# Fitting a nanobody to a site of aromatic rings and acids

How can one binder cover oily rings while also satisfying the charges beside them? Our target, a nucleotidyltransferase family protein from Micrococcales, presents Phe54, Phe56 and Phe57 on a helix, near the acidic Asp39, Glu60, Asp61 and Asp72. Burying rings is favorable, but burying a carboxylate without a partner is costly.

Nothing here is measured in a laboratory: the structures and the outcomes all come from computation.

Target sequence: MTGISYDPERLREIGERYGVARLDVFGSASRGDGHSESDIDLLYEFKPGTRLGFAFFALEDELTELFGRPVDLVARDSVNEYIRPQVVLDARPLYAA

Starting nanobody: QVQLVESGGGLVQAGDSLRLSCAASGRTSSIKYMAWFRQAPGKEREFVAAISRSGRSAYYADSVRGRFTISKDNAKNTVNLRMNSLKSEDTAIYYCAAATEDRSDNDDWNEGYDYWGQGTQVTVSS

Predicted structure:
């Protein structure tokens, strides 16, 4: 993780509250070529049995506050298969339950 | 008060793509979340996809994930649903819905929408 400043303890609290199993950063932020105004692209996975509904959008808001930058939440299995190999290569672990 | 109008439905063949649009008018600044639903004959209406106010994050039902993409044009107050690799199971009336209140304590995508469009028919022939 390069170029992203955040409080790791608060990330842990957010991940637990929303039932997050995993977050990986990808795209420009994972390679360190983003700037302070760049979006942070996160691949997400929830723990089995997690039901968020609208709380999914509250998760986006809390992560945006945590990183001080806009956050895009992307489901791992919604990535287009033709660009998925590059996303996997760029992806770096951020959080695991 | 908000008005939602869907467009773009039609008859297509399996494997085709189709793009639905939902134009919002009225007090659109009050909208917090927008979603697409669908209802096939004889079935209950089901959630398809939802998008945040900013348009940055989207969530999809398992049955459409990887094939459908929801997006938002804030300048035009329009939410789009691009549907690729259509299947006969996708045949339904598609509805746009909007929620104007904070629903962060609601764990069910099917509740909490204040406004609904009239629907647009999508028919996928095999």
């Amino acid at each position: 993780m390069t170029g992203i400043s955040y409080d790791p303890e608060r990330l842990r609290e957010i991940g637990e509250r929303y039932g997050v199993a995993r977050l990986d950063v990808f795209g420009s932020a994972s390679r360190g070529d983003g700037h302070s105004e760049s979006d942070i692209d996160l691949l997400y996975e929830f723990k089995p049995g997690t039901r968020l509904g609208f709380a999914f959008f509250a998760l986006e808001d809390e992560l945006t506050e945590l990183f001080g930058r806009p956050v895009d939440l992307v489901a791992r299995d919604s990535v287009n298969e033709y660009i998925r190999p590059q996303v996997v290569l760029d992806a770096r672990p951020l959080y695991a339950a | 008060q908000v008005q939602l109008v869907e467009s773009g439905g039609g008859l297509v063949q399996a494997g085709d793509s189709l793009r639905l649009s939902c134009a919002a008018s009225g007090r659109t600044s009050s909208i917090k979340y927008m979603a697409w639903f669908r209802q096939a004959p004889g079935k209950e209406r089901e959630f398809v996809a939802a998008i945040s106010r900013s348009g940055r994050s989207a969530y999809y039902a398992d049955s459409v994930r990887g094939r459908f993409t929801i997006s938002k044009d804030n300048a035009k107050n329009t939410v789009n649903l691009r549907m690729n690799s259509l299947k006969s199971e996708d045949t339904a009336i598609y509805y746009c819905a909007a929620a104007t209140e904070d629903r962060s304590d609601n764990d069910d995508w099917n509740e909490g929408y204040d406004y609904w469009g009239q629907g647009t028919q999508v028919t996928v022939s095999s």

Numbering is sequential along each chain and follows no antibody scheme. At the start, the binder's Tyr33, Tyr59 and Trp109 lie against the target's phenylalanines, while its CDR2 loop reaches the acids. Each variant is compared with the parent sequence, the best design so far, and its replacements are carried forward only if it becomes the new parent.

## The loops around the helix

What happens when the binder's CDR3 takes R103N and N106L?

Result: Predicted affinity is about unchanged, and the parent stays. Both positions still touch target Phe54. Residue 106 also keeps its hydrogen bond to Phe54, which joins backbone to backbone and so need not depend on the side chain.

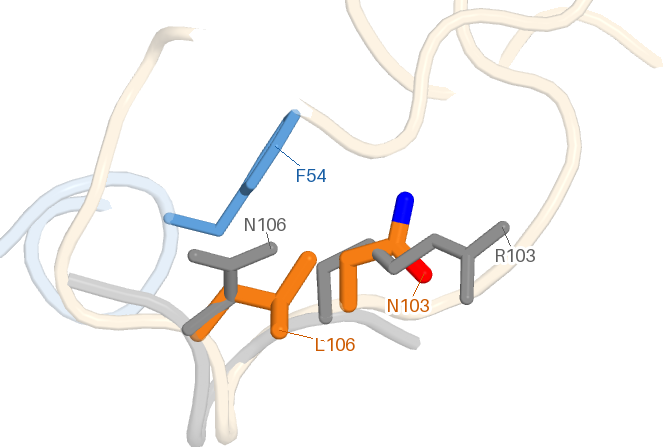
R103N and N106L near target Phe54, with old side chains gray, new ones orange and target residues blue, as in all the close-ups. Dashes in these pictures mark polar contacts in a single prediction; the text counts only contacts that most of the models share.

What does a bulkier side chain do in CDR2, with A58V?

Result: The variant is predicted to bind more weakly. Alanine only grazes target Tyr44, Phe56 and Leu73, whereas valine makes a backbone hydrogen bond to Tyr44. That gain does not explain the outcome, though the branched side chain may fit poorly here.

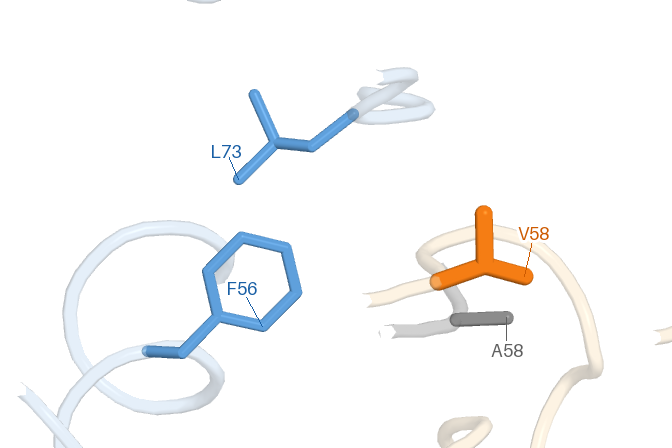
A58V with target Phe56 and Leu73.

How does the binder fare with M34S in CDR1 and S54K in CDR2?

Result: Predicted affinity increases, and this variant becomes the parent sequence. Neither new residue holds a steady target contact. Elsewhere, binder Ala58 pairs its backbone with that of target Leu73, binder Asn106 does likewise with target Ala55, and binder Tyr59 meets target Tyr44. The effect may be indirect, and neither replacement can be credited alone.

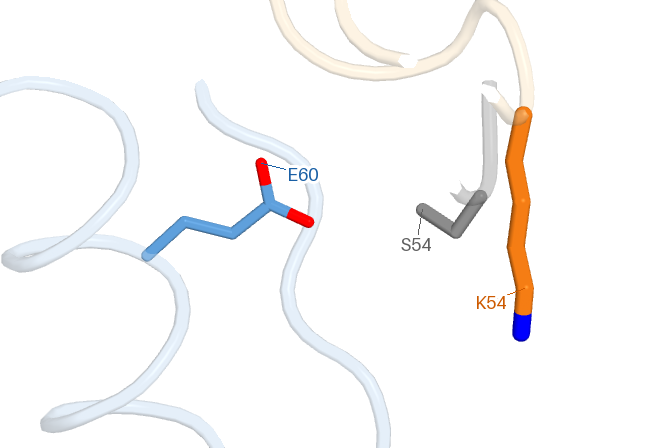
S54K with target Glu60.

What follows from A50Q and S57A, both in CDR2?

Result: This is a far poorer predicted binder. Gln50 stays against target Phe57 and adds a hydrogen bond to the backbone of target Gly53. Ala57, however, loses serine's hydrogen bonds to target Glu60 and the Leu73 backbone, and binder Arg56 loses a salt bridge to target Asp72. The missing hydroxyl is a plausible cause, although crowding by glutamine could contribute.

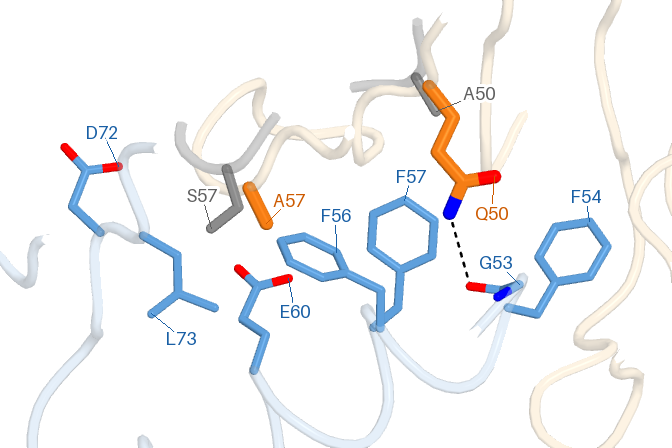
A50Q and S57A amid target Phe54, Phe57, Glu60 and Leu73.

Suppose CDR2 takes R53W and G55S, and CDR3 takes N106Y?

Result: Predicted affinity holds about level, so the parent remains. Binder Trp53 finds no steady partner, but Ser55 hydrogen-bonds to target Glu60 and binder Lys54 forms a salt bridge with target Asp61. Meanwhile, position 106 loses its backbone bond to target Ala55, and binder Ala58 its bond to target Tyr44. Gains and losses may cancel.

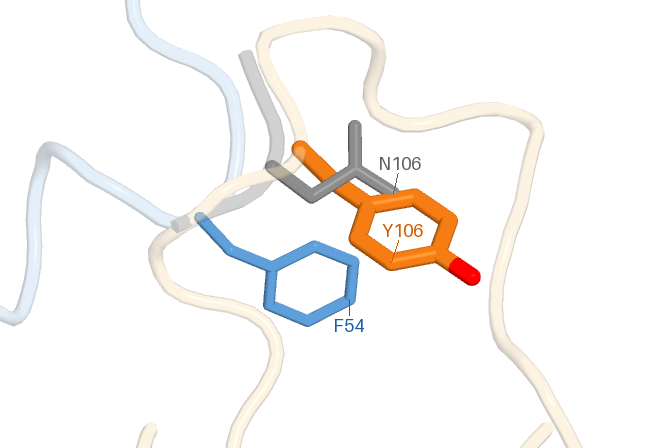
N106Y with target Phe54.

## The aromatic face and its neighbors

What if CDR3 trades a long side chain for a short one, with R103S?

Result: Predicted affinity decreases. Arginine rests against target Phe54, while serine makes no steady contact. Asparagine kept that contact in the earlier paired variant, so reach may matter more here than positive charge.

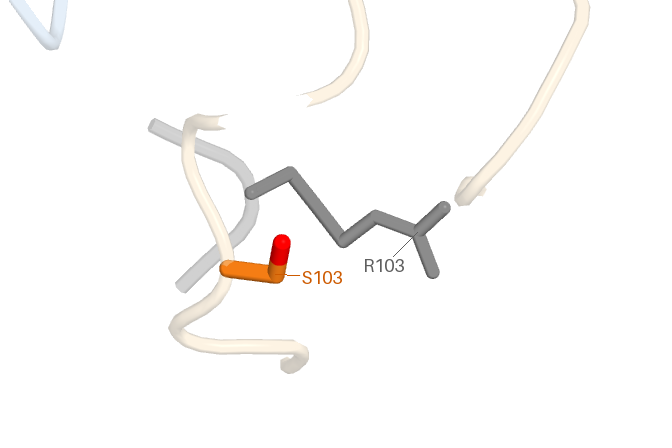
R103S, with the old binder laid onto the new pose and no target residue close enough to draw.

What does a larger ring do in CDR1, with Y33W?

Result: The variant is a poorer predicted binder. Tryptophan covers target Phe54 and Phe57 just as tyrosine does, but the backbone bond between binder Asn106 and target Ala55 disappears. The extra bulk may nudge CDR3 without gaining a new partner.

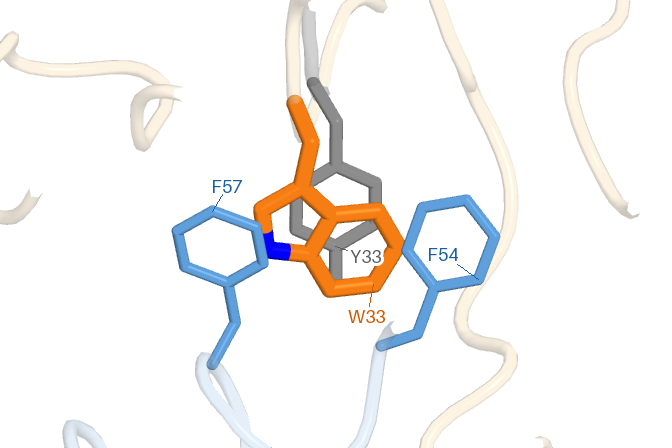
Y33W with target Phe54 and Phe57.

How about Y59F, at the end of CDR2, with S104G and D108P in CDR3?

Result: The variant is predicted to bind much more weakly, and no reliable bound arrangement emerges. In the parent, Tyr59 nestles against target Tyr44, Phe46 and Phe56, Ser104 touches target Ala58, and Asp108 skims target Gly53 and Phe54. Glycine loosens a backbone and proline constrains it, so CDR3 may change shape, but the loss of tyrosine's hydroxyl could also matter.

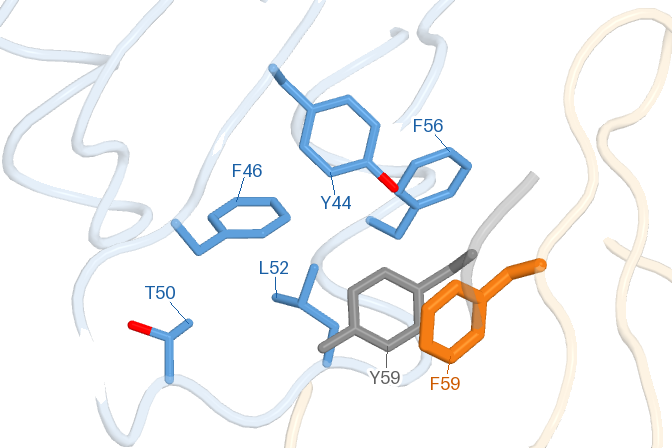
Y59F among target Tyr44, Phe46, Leu52 and Phe56.

What does S57V do on its own in CDR2?

Result: Predicted affinity falls sharply, leaving the complex too uncertain to read new contacts from. The parent's serine fits against target Phe56 and Leu73 while hydrogen-bonding to Glu60 and the Leu73 backbone. Valine has no hydroxyl and adds a branch, so it probably both crowds the spot and deprives polar groups of a partner.

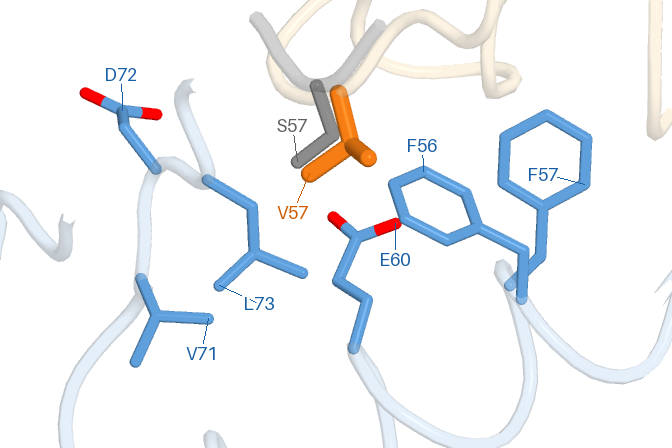
S57V amid target Phe56, Glu60 and Leu73.

And a smaller ring in CDR3, with W109Y?

Result: This variant is predicted to bind more weakly. Tryptophan spans target Gly53, Phe54, Phe56 and Phe57, whereas tyrosine only brushes Phe54. Binder Asn106 also loses its backbone bonds to the helix. The broad indole seems both to cover the patch and to steady the loop.

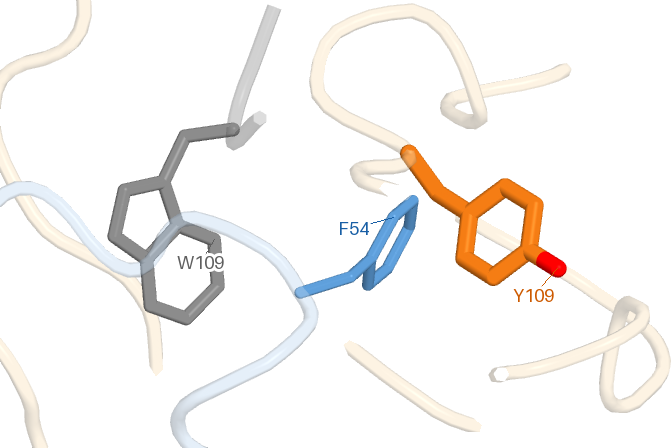
W109Y with target Phe54, the old binder laid onto the new pose.

What if all the CDR loops change at once, with Y33G, S57T and Y113R?

Result: We get a much poorer predicted binder, with no trustworthy placement on the target. The variant removes Tyr33's ring from target Phe54 and Phe57, and Tyr113's ring from Phe54. Threonine keeps a hydroxyl at binder position 57 but is branched like valine. Any of these could be responsible.

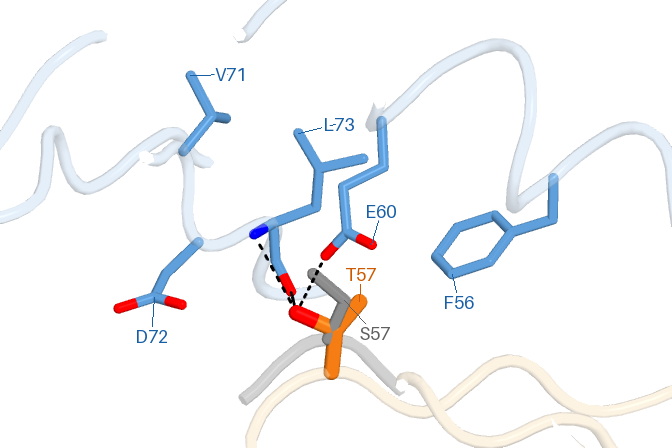
S57T amid target Phe56, Glu60 and Leu73.

## CDR2 along the acidic edge

Within CDR2, how do I51V, R56Y and A58V fare together?

Result: Predicted affinity drops steeply. Position 51 hardly reaches target Phe57 before or after. Tyr56 still touches target Asp72 but cannot make arginine's salt bridges to Asp39 and Asp72. Val58, already unfavorable alone in the starting design, lacks alanine's backbone pairing with target Leu73. These losses may add up.

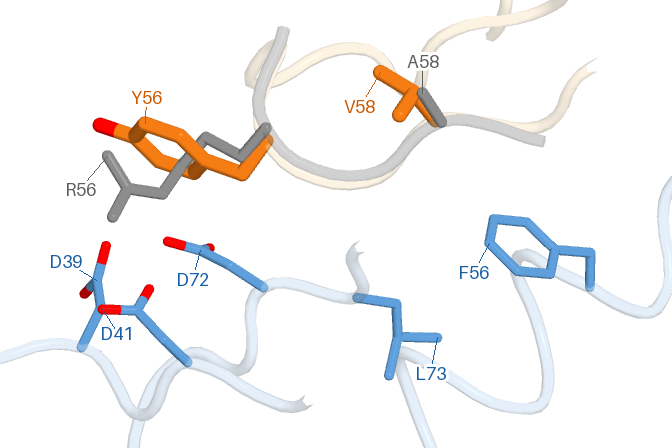
R56Y and A58V with target Asp39, Asp72 and Leu73.

What does one extra methyl group do, with S52T?

Result: The variant is a poorer predicted binder. Either residue lies against target Phe57, but with threonine, binder Ala99 no longer touches target Phe54. Space is probably tight enough that a small addition shifts the fit.

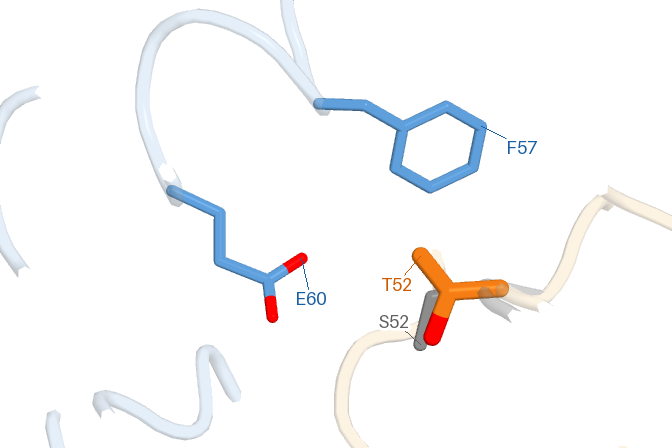
S52T with target Phe57 and Glu60.

Now what if I51V is paired with R56N?

Result: Predicted affinity stays about the same, and the parent is kept. Val51 remains marginal to the interface. Asn56 gives up the salt bridges but hydrogen-bonds to target Asp72 and the Val71 backbone, so a neutral polar group can apparently stand in. This also suggests that I51V was not the main cause of the earlier steep drop.

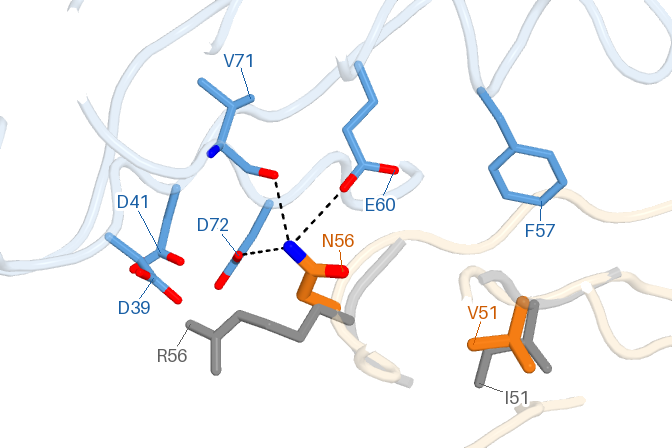
I51V and R56N with target Asp39, Phe57, Val71 and Asp72.

What comes of combining Y33W in CDR1 with S52K?

Result: The variant is predicted to bind far more weakly. Both positions keep their contacts with the target's rings, and Lys52 adds a salt bridge to target Asp61. Yet binder Arg56 loses its bridge to target Asp72, and binder Ala58 its backbone pairing with target Leu73. Since Y33W alone costs less, lysine probably adds to the harm by displacing CDR2.

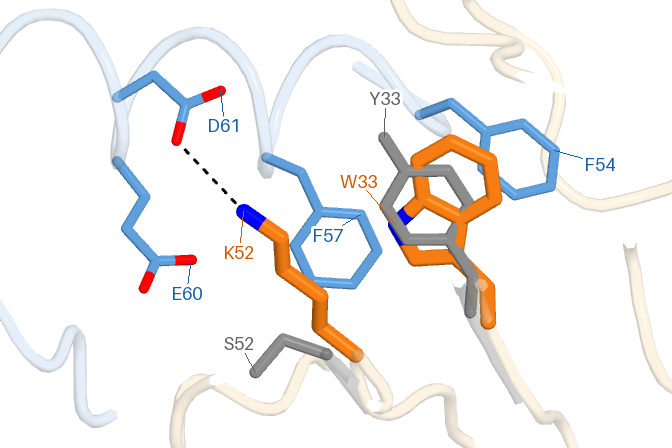
Y33W and S52K with target Phe54, Phe57 and Asp61.

## The rim of the interface

What happens when G55S and N106Y return, this time with D102S in CDR3?

Result: This variant is predicted to bind more tightly and becomes the parent sequence. Ser55 again hydrogen-bonds to target Glu60, and binder Lys54 bridges to target Asp61. Binder Arg56 exchanges target Asp39 for Asp41 and adds a backbone hydrogen bond to Asp72. Tyr106 only skims the helix, and position 102 has no steady contact before or after. The earlier, level combination had R53W instead of D102S, so either shedding a negative charge or keeping Arg53 might help near this acidic surface.

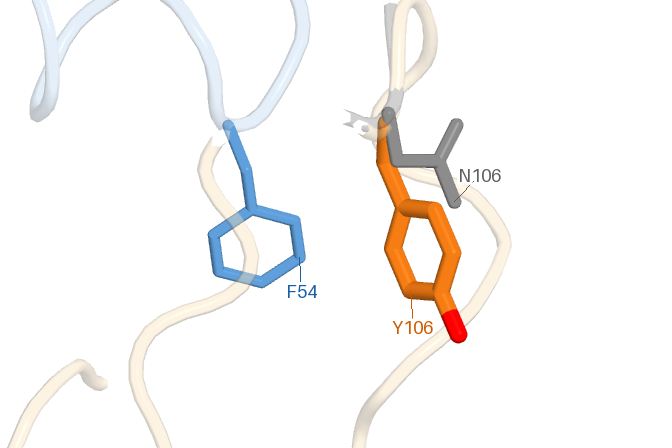
N106Y with target Phe54.

What about a flexible side chain in place of a CDR3 ring, with Y113M?

Result: Predicted affinity increases, and the replacement is kept. Methionine touches target Phe54 as tyrosine does. Binder Tyr59 and Trp109 now both lie against target Leu52 and hydrogen-bond to its backbone, though Trp109 leaves Phe56. The pliable side chain may let these neighbors settle differently.

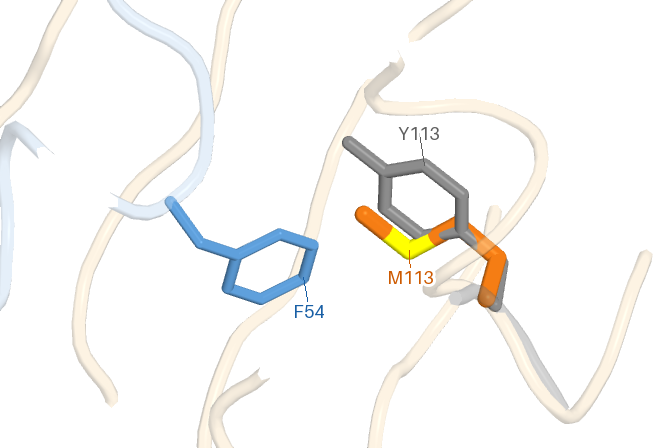
Y113M with target Phe54.

## What the target asks of a binder

The best design carries M34S, S54K, G55S, D102S, N106Y and Y113M. It is a far better predicted binder than the start, with a confidently modelled interface.

Final nanobody: QVQLVESGGGLVQAGDSLRLSCAASGRTSSIKYSAWFRQAPGKEREFVAAISRKSRSAYYADSVRGRFTISKDNAKNTVNLRMNSLKSEDTAIYYCAAATESRSDYDDWNEGMDYWGQGTQVTVSS

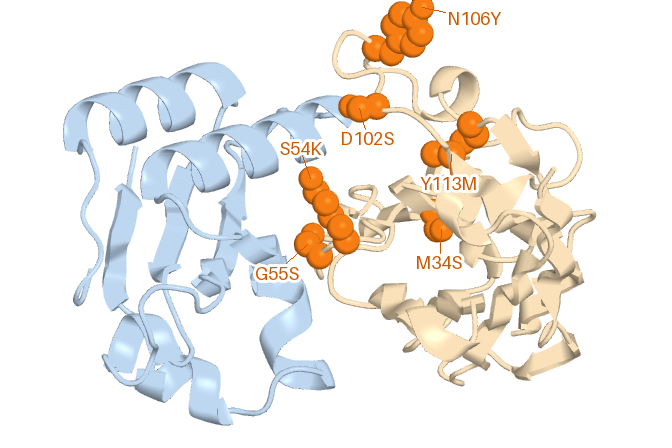
The whole final complex, with the target pale blue, the binder pale orange and side chains that differ from the start as orange spheres.

Over the target's phenylalanines, the predictions favor well-fitted hydrophobic cover: tryptophan at binder position 109, tyrosine at 33, methionine at 113 and more reach than serine offers at 103. Binder Tyr59 also sits in this patch, although it is never changed alone.

In CDR2, they favor small residues where the chains come close: serine at 52, serine at 57 for its hydrogen bonds to target Glu60 and Leu73, and alanine at 58, whose backbone pairs with Leu73. Toward the acids, they favor positive or hydrogen-bonding side chains, such as arginine or asparagine at 56. Lys54 and Ser55 fit this pattern, though each arrives with other replacements.

The changes to avoid are added bulk or branching at binder positions 52, 57 and 58, loss of the Ser57 hydroxyl, a larger ring at 33 and a smaller one at 109. A new salt bridge or hydrogen bond does not appear to compensate for disturbing this close fit.